Shaping a minibinder against a bacterial DUF2764 protein

Our starting design is a three-helix minibinder of 67 residues, lying against a largely helical surface of its target, a bacterial DUF2764 domain-containing protein. Every structure and binding effect here is computed rather than measured.

Target sequence: MDKYYYLVSQLPFLTFDRELPINREQFLSEAEKWLSASEMKILLKADMNDFSYESTGSNIVKEYKDFEKHLRGELAKWRKARKNKSEYKLPVDMAGIDKGTPLDIERKLLFSRWAWIENKEEGHYFDLDFLLMYFIKLQILERLFTFDVQKGKERFMLLCESALKDIKPVSRTESFSTINHEQ

Starting binder: MDEEVIEILKEFKKRLEEDEDLVDRFVDPVFGLAEYFIFGVFGNVLKEDVDADELIDLIDLLIEEFE

In silico complex, binder last:
């Protein structure tokens, strides 16, 4: 019996922009029961936020990182052009990404990654490549469910007190009353 | 809350324009906010390698989201 068949058949189906049916720790824990140590090492390198260019041990993960590099590179050129008030023509595979709020653009870019993976999934059903792509899709969903405007504002306000304190030592109308309560 | 956040972000931007060495002071609050919004799509900007101009660009994007 194929070990990939048993692992994959236990995994919930992933749908873009829906609730996470399984978190990263649960997925990796389940994978560790079936995969070899070398396969787990390859799996852990399938990290969408890892910008290192070290060997991944997998052609599909390398292809994804090449796609990610292309995506981020084109986005950086486009943002630089906007800052300089000049035009930059995004490639056809990124058409329409330049519209909307920054959050709208972030969501569209996550969908572009998802669509790329789904196109690559054809012909991969019960193999390591499927699991690698599944793990990247899980990370896309994790990112989608990280978006929380209220949490971001609360964290920002918490960190701002420290960031501004030492910069305004000369203009001291209100800054020192807050510090006294820590002692 | 939105107005207060915007005012602080504008203050960060103003101070960074006057003193680029402040980048290390403002990185944590700005990336703390961005982590829950638009983190990860600014091209090749990394928190540990960000310079003042890149942080100002991120601040402008965050202000745009709130406005």
């Amino acid at each position: 019996m194929d070990k990939y068949y048993y692992l994959v058949s236990q995994l919930p189906f992933l749908t873009f922009d829906r609730e996470l049916p399984i978190n990263r720790e649960q997925f990796l824990s389940e994978a560790e029961k079936w995969l070899s140590a070398s396969e787990m090492k390859i799996l852990l390198k399938a990290d969408m936020n890892d910008f290192s260019y070290e060997s991944t041990g997998s052609n599909i993960v390398k292809e994804y990182k090449d796609f990610e590099k292309h995506l981020r590179g084109e986005l950086a050129k486009w943002r630089k052009a906007r800052k300089n008030k000049s035009e930059y023509k995004l490639p056809v595979d990124m058409a329409g990404i330049d519209k909307g709020t920054p959050l709208d653009i972030e969501r569209k870019l996550l969908f572009s990654r998802w669509a790329w993976i789904e196109n690559k999934e054809e012909g991969h059903y019960f193999d390591l490549d499927f699991l690698l792509m599944y793990f990247i899709k899980l990370q896309i969903l994790e990112r989608l469910f990280t978006f929380d405007v209220q949490k971001g504002k609360e964290r920002f306000m918490l960190l701002c007190e420290s960031a501004l304190k030492d910069i305004k030592p000369v203009s001291r109308t209100e800054s020192f009353s807050t510090i006294n309560h820590e002692q | 809350m939105d107005e207060e956040v915007i005012e602080i972000l504008k203050e960060f931007k103003k101070r960074l324009e006057e003193d680029e060495d402040l980048v290390d002071r403002f990185v944590d609050p700005v990336f703390g906010l961005a982590e829950y919004f638009i983190f990860g799509v600014f091209g090749n900007v990394l928190k540990e390698d960000v310079d003042a101009d890149e942080l100002i660009d991120l601040i402008d994007l965050l202000i745009e989201e709130f406005e």

The binder's first two helices cover a hydrophobic strip formed by target F156, M157, C160, L164 and I167. Binder Y36 ends the second helix beside target D148. The following loop reaches target R72, R79 and E106, and the third helix meets target K83, P102 and L103. Each round mutates the baseline, the best design so far.

Would R15->T/Y36->T/L61->K tighten or loosen the grip on the target?

Prediction: Loosen it greatly. In the baseline, binder R15 rests against target I167 and K168, Y36 against target D148, K151 and G152, and L61 against target R79. The mutant cannot be placed reliably. The short threonines may leave gaps, but no single mutation can be blamed.

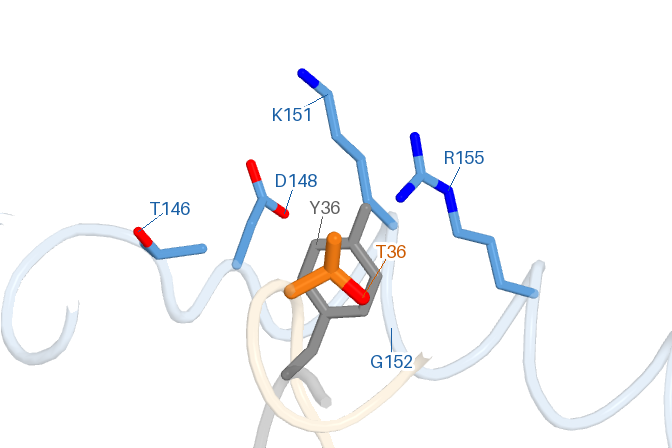
Y36->T beside target D148, K151 and R155, with the old side chain gray, the new one orange and target residues blue. Here and below, any dashes link polar atoms that lie close in one sampled model; the text goes by what most predictions agree on, which may be fewer bonds.

How does N44->M alter the way the binder recognises the target?

Prediction: Recognition worsens. The loop's N44 only grazes target R72 and A76, and the mutant's position is uncertain, so contacts do not explain the loss.

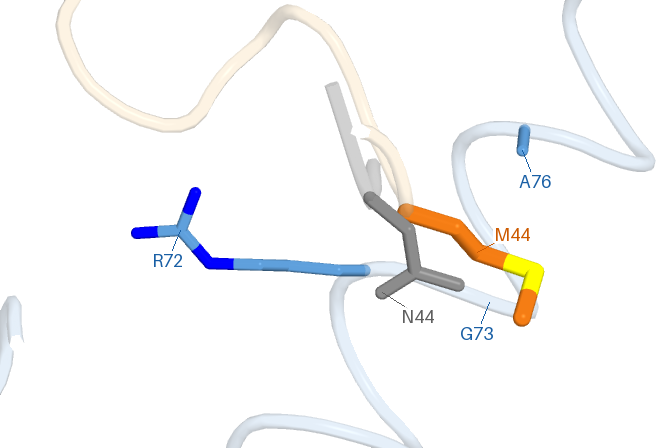
N44->M near target R72, G73 and A76.

Can you estimate whether D2->N improves, impairs or maintains binding?

Prediction: Likely improves. At the start of the first helix, a salt bridge to target K153 becomes a hydrogen bond. Why the neutral amide does better is unclear, though binder R25 gains contact with target I167, P29 with target C160, and V41 with target L75. D2->N joins the baseline.

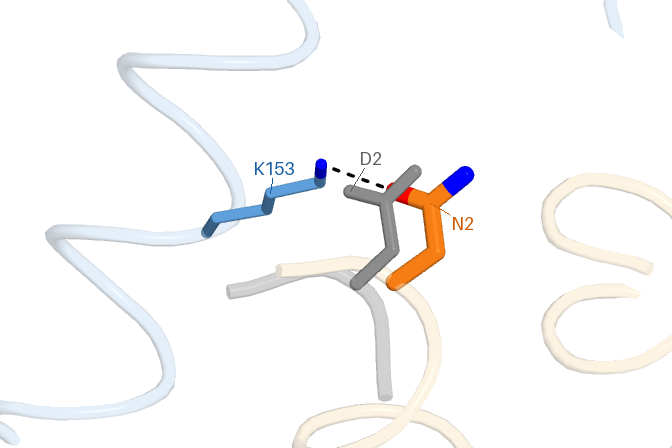
D2->N beside target K153.

Now R25->K/Y36->G/E65->Q: good idea or bad idea for binding?

Prediction: Bad idea; expected binding drops sharply. Binder R25 normally meets target I167, E65 meets target P102 and L103, and Y36 spans a patch from target T146 to R155. No dependable placement emerges. Glycine removes the ring and tends to destabilise helices, making it a plausible suspect.

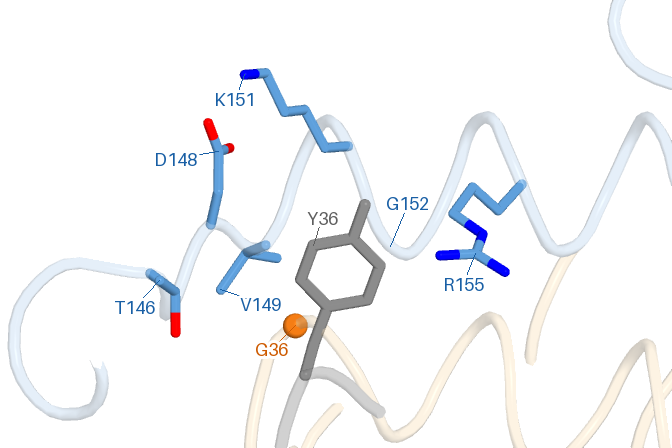
Y36->G among target T146, D148, K151 and R155.

Would F12->W/F39->Y/F66->W strengthen or weaken the binder's hold?

Prediction: Weaken it severely. Binder F12 sits against target F156, C160 and L164, F66 lies on target V149 and K153, and F39 skims target R72 and E106. All three stay aromatic but grow. Crowding is possible, although the modelled complex is too uncertain to show it.

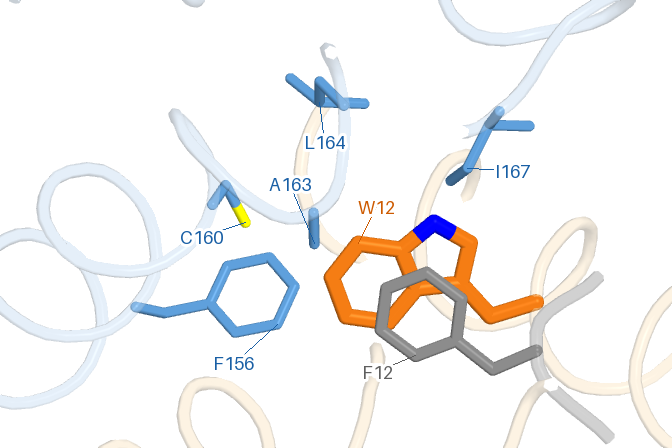
F12->W facing target F156, C160 and L164.

What does F37->S/G40->N/V41->P do to recognition?

Prediction: Recognition becomes much worse. In the baseline loop, F37 touches target V149, G40 brushes target R72, and V41 meets target L75 and R79. The new contacts cannot be assigned. Serine gives up hydrophobic surface and proline restricts the backbone, and either could unseat the loop.

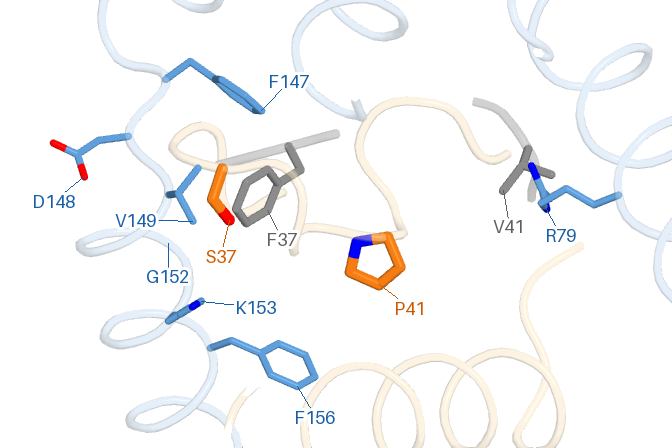
F37->S/V41->P with target R79, F147 and V149.

Is F26->A/L33->A/V41->D likely to improve, impair or maintain binding?

Prediction: Likely impairs, by a wide margin. On the second helix, F26 covers target I167 and L33 covers target G152 and F156. The mutant finds no clear seat. Alanines probably strip away that packing, while aspartate brings charge where valine meets the nonpolar target L75.

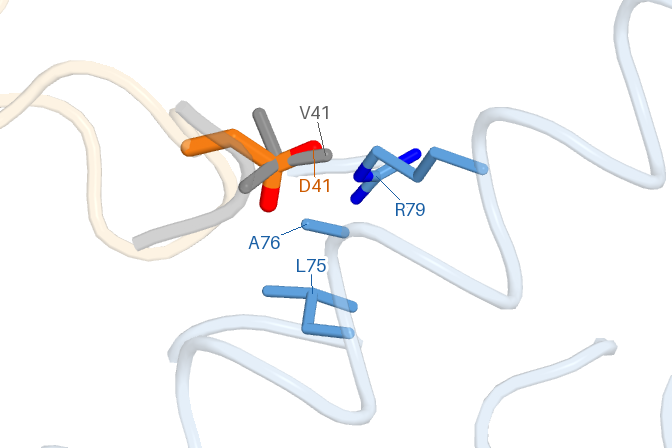
V41->D, overlaid on the baseline's pose, near target L75, A76 and R79.

How about L9->Y/V41->P/E65->V: good idea or bad?

Prediction: Bad idea; computed binding falls steeply. Binder L9 contacts target F156, V41 contacts target L75 and R79, and E65 hydrogen-bonds to the backbone of target L103. The new arrangement is unresolved, but valine's side chain cannot make such a bond, and tyrosine may be too bulky. Proline again accompanies a loss without being tested alone.

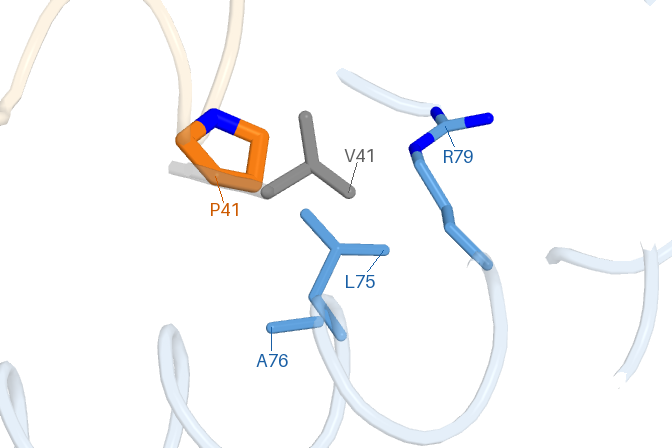
V41->P, overlaid on the baseline's pose, near target L75, A76 and R79.

Would L9->I/F39->Y/G40->V leave the grip tighter or looser?

Prediction: Far looser. Binder L9 leans on target F156, while F39 and G40 scarcely reach target R72. Without a trustworthy mutant structure, we can only suggest that isoleucine's branching fits poorly or that valine resists a bend glycine allows.

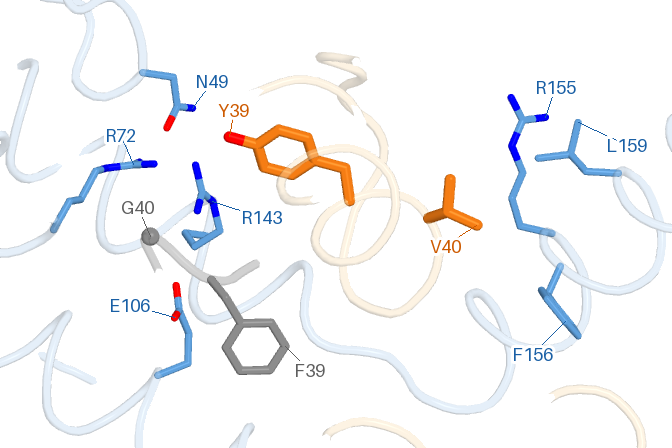
F39->Y/G40->V, overlaid on the baseline's pose, near target R72, E106 and R143.

How does I8->V change recognition of the target?

Prediction: Recognition worsens. On the first helix, I8 reaches both target F156 and M157. Valine, one carbon smaller, keeps only the former, suggesting that reach matters here. Binder V41 also trades target R79 for R72.

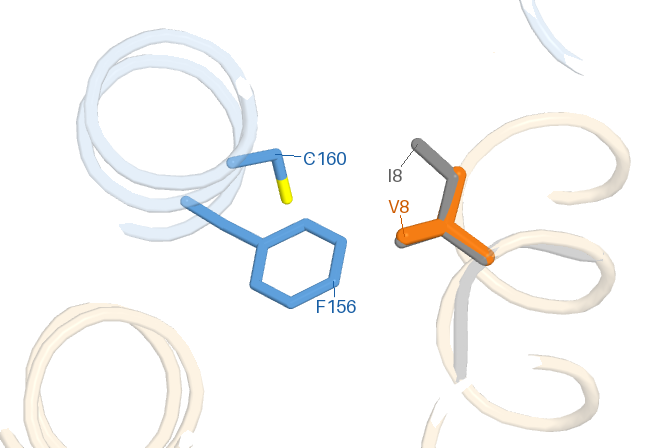
I8->V beside target F156 and C160, with the old binder overlaid on the new pose.

What is your estimate for I38->A/G40->D/E65->Q: does it improve, impair or maintain binding?

Prediction: Likely improves. Where glycine hardly touches the target, D40 forms salt bridges with target R72 and R113, and its backbone hydrogen-bonds to target E106. These gains may outweigh repulsion from nearby target E68 and E106. The loop's backbone also gains hydrogen bonds from F39 to target E106 and from F42 to target R79.

Binder position 38 stays peripheral, and Q65 keeps the bond to target L103. Aspartate is the tempting explanation, but its effect is not isolated. All three mutations carry forward, including E65->Q, earlier part of a losing combination.

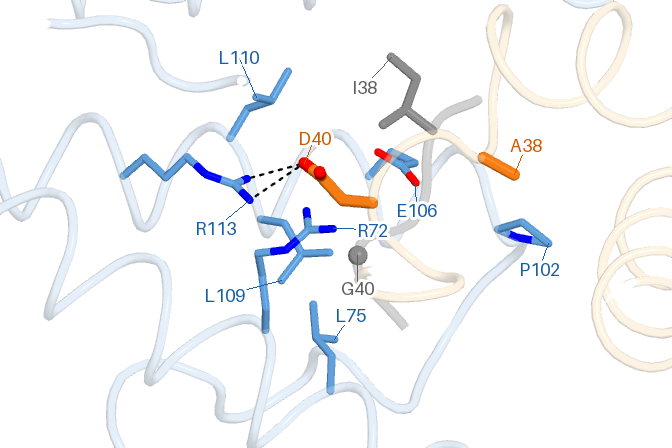
G40->D/I38->A among target R72, P102, E106 and R113.

Take D21->E: good idea or bad idea for binding?

Prediction: Neither, really; modelled binding holds about steady. Neither acid makes lasting contact with the target from this spot on the second helix, which probably explains the indifference. The baseline keeps D21.

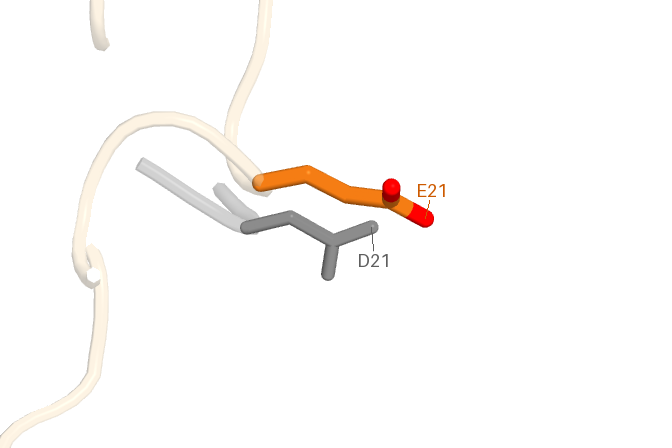
D21->E, with no target residue near enough to draw.

Would Y36->L tighten or loosen the binder's hold?

Prediction: Loosen it greatly. Leucine preserves the backbone hydrogen bond with target D148 and still touches target T146, K151 and G152, but loses tyrosine's packing against target D148 and R155. This single mutation suggests that the patch needs the broad, flat side chain, consistent with the earlier losses involving threonine and glycine.

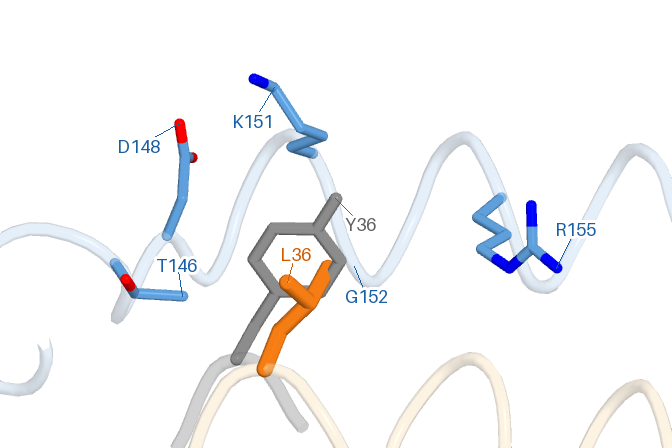
Y36->L among target T146, D148, K151, G152 and R155.

How does recognition respond to L9->F/A38->G/F39->Y?

Prediction: It worsens sharply. Binder position 9 still meets target F156, position 38 remains marginal, and Y39 retains target E106 and R143 while losing target N49. Nearby, binder V41 loses its backbone bond to target E106, and F42 its packing against target R79. A disturbed loop is one reading. Every combination containing F39->Y has fared badly, though none isolates it.

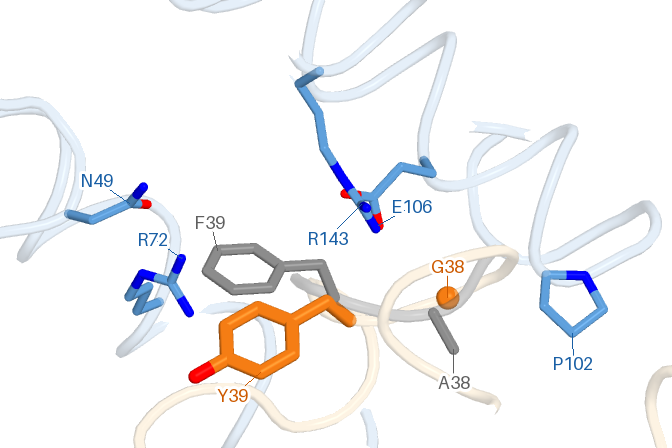
F39->Y/A38->G near target N49, P102, E106 and R143.

Do you expect I8->K/G43->N/E67->Q to improve, impair or maintain binding?

Prediction: Likely improves. Lysine keeps isoleucine's contacts with target F156 and M157 and adds target C160. Its long hydrocarbon stem may provide the reach that valine lacks. Binder N43, like the glycine before it, hydrogen-bonds with target R72, while position 67 has no steady contact in either form. Binder E11 gains target L164, although D40 loses its bridge to target R72. The credit cannot be divided, and all three mutations are kept.

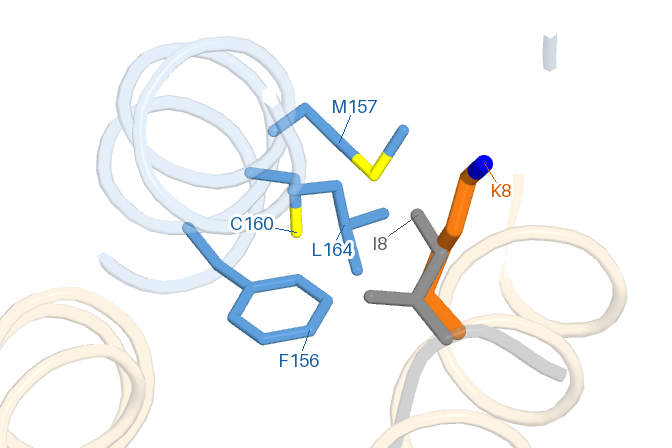
I8->K beside target F156, M157, C160 and L164.

The best design overall carries D2->N/I8->K/I38->A/G40->D/G43->N/E65->Q/E67->Q. It is predicted to bind far better than the start, with a confidently modelled interface.

Final binder: MNEEVIEKLKEFKKRLEEDEDLVDRFVDPVFGLAEYFAFDVFNNVLKEDVDADELIDLIDLLIEQFQ

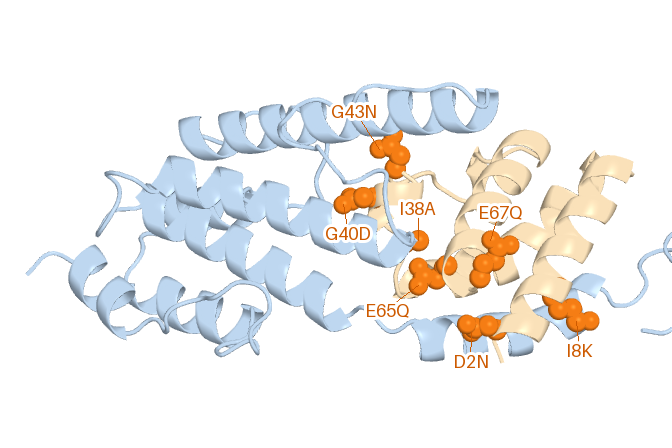
The final complex, with the target pale blue, the binder pale orange and side chains that differ from the start as orange spheres.

So what does this target want? The predictions favor hydrophobic cover for the strip from target F156 to I167, supplied by binder V5, L9, F12, F26, P29 and L33. Single mutations give the clearest preferences: tyrosine over leucine at binder position 36, isoleucine over the shorter valine at 8, asparagine over aspartate at 2, and asparagine over methionine at 44.

Grouped mutations support, less directly, a long lysine at binder position 8, an aspartate at 40 that ends up paired with target R113 and R143, and a polar side chain at 65 bonding to the backbone of target L103. The favored loop offers its own backbone to target E106 and R79. Above all, the predictions discourage shrinking binder Y36. They also caution against combinations that enlarge the binder's aromatics, cut F26 and L33 to alanine, or put proline or aspartate in place of V41.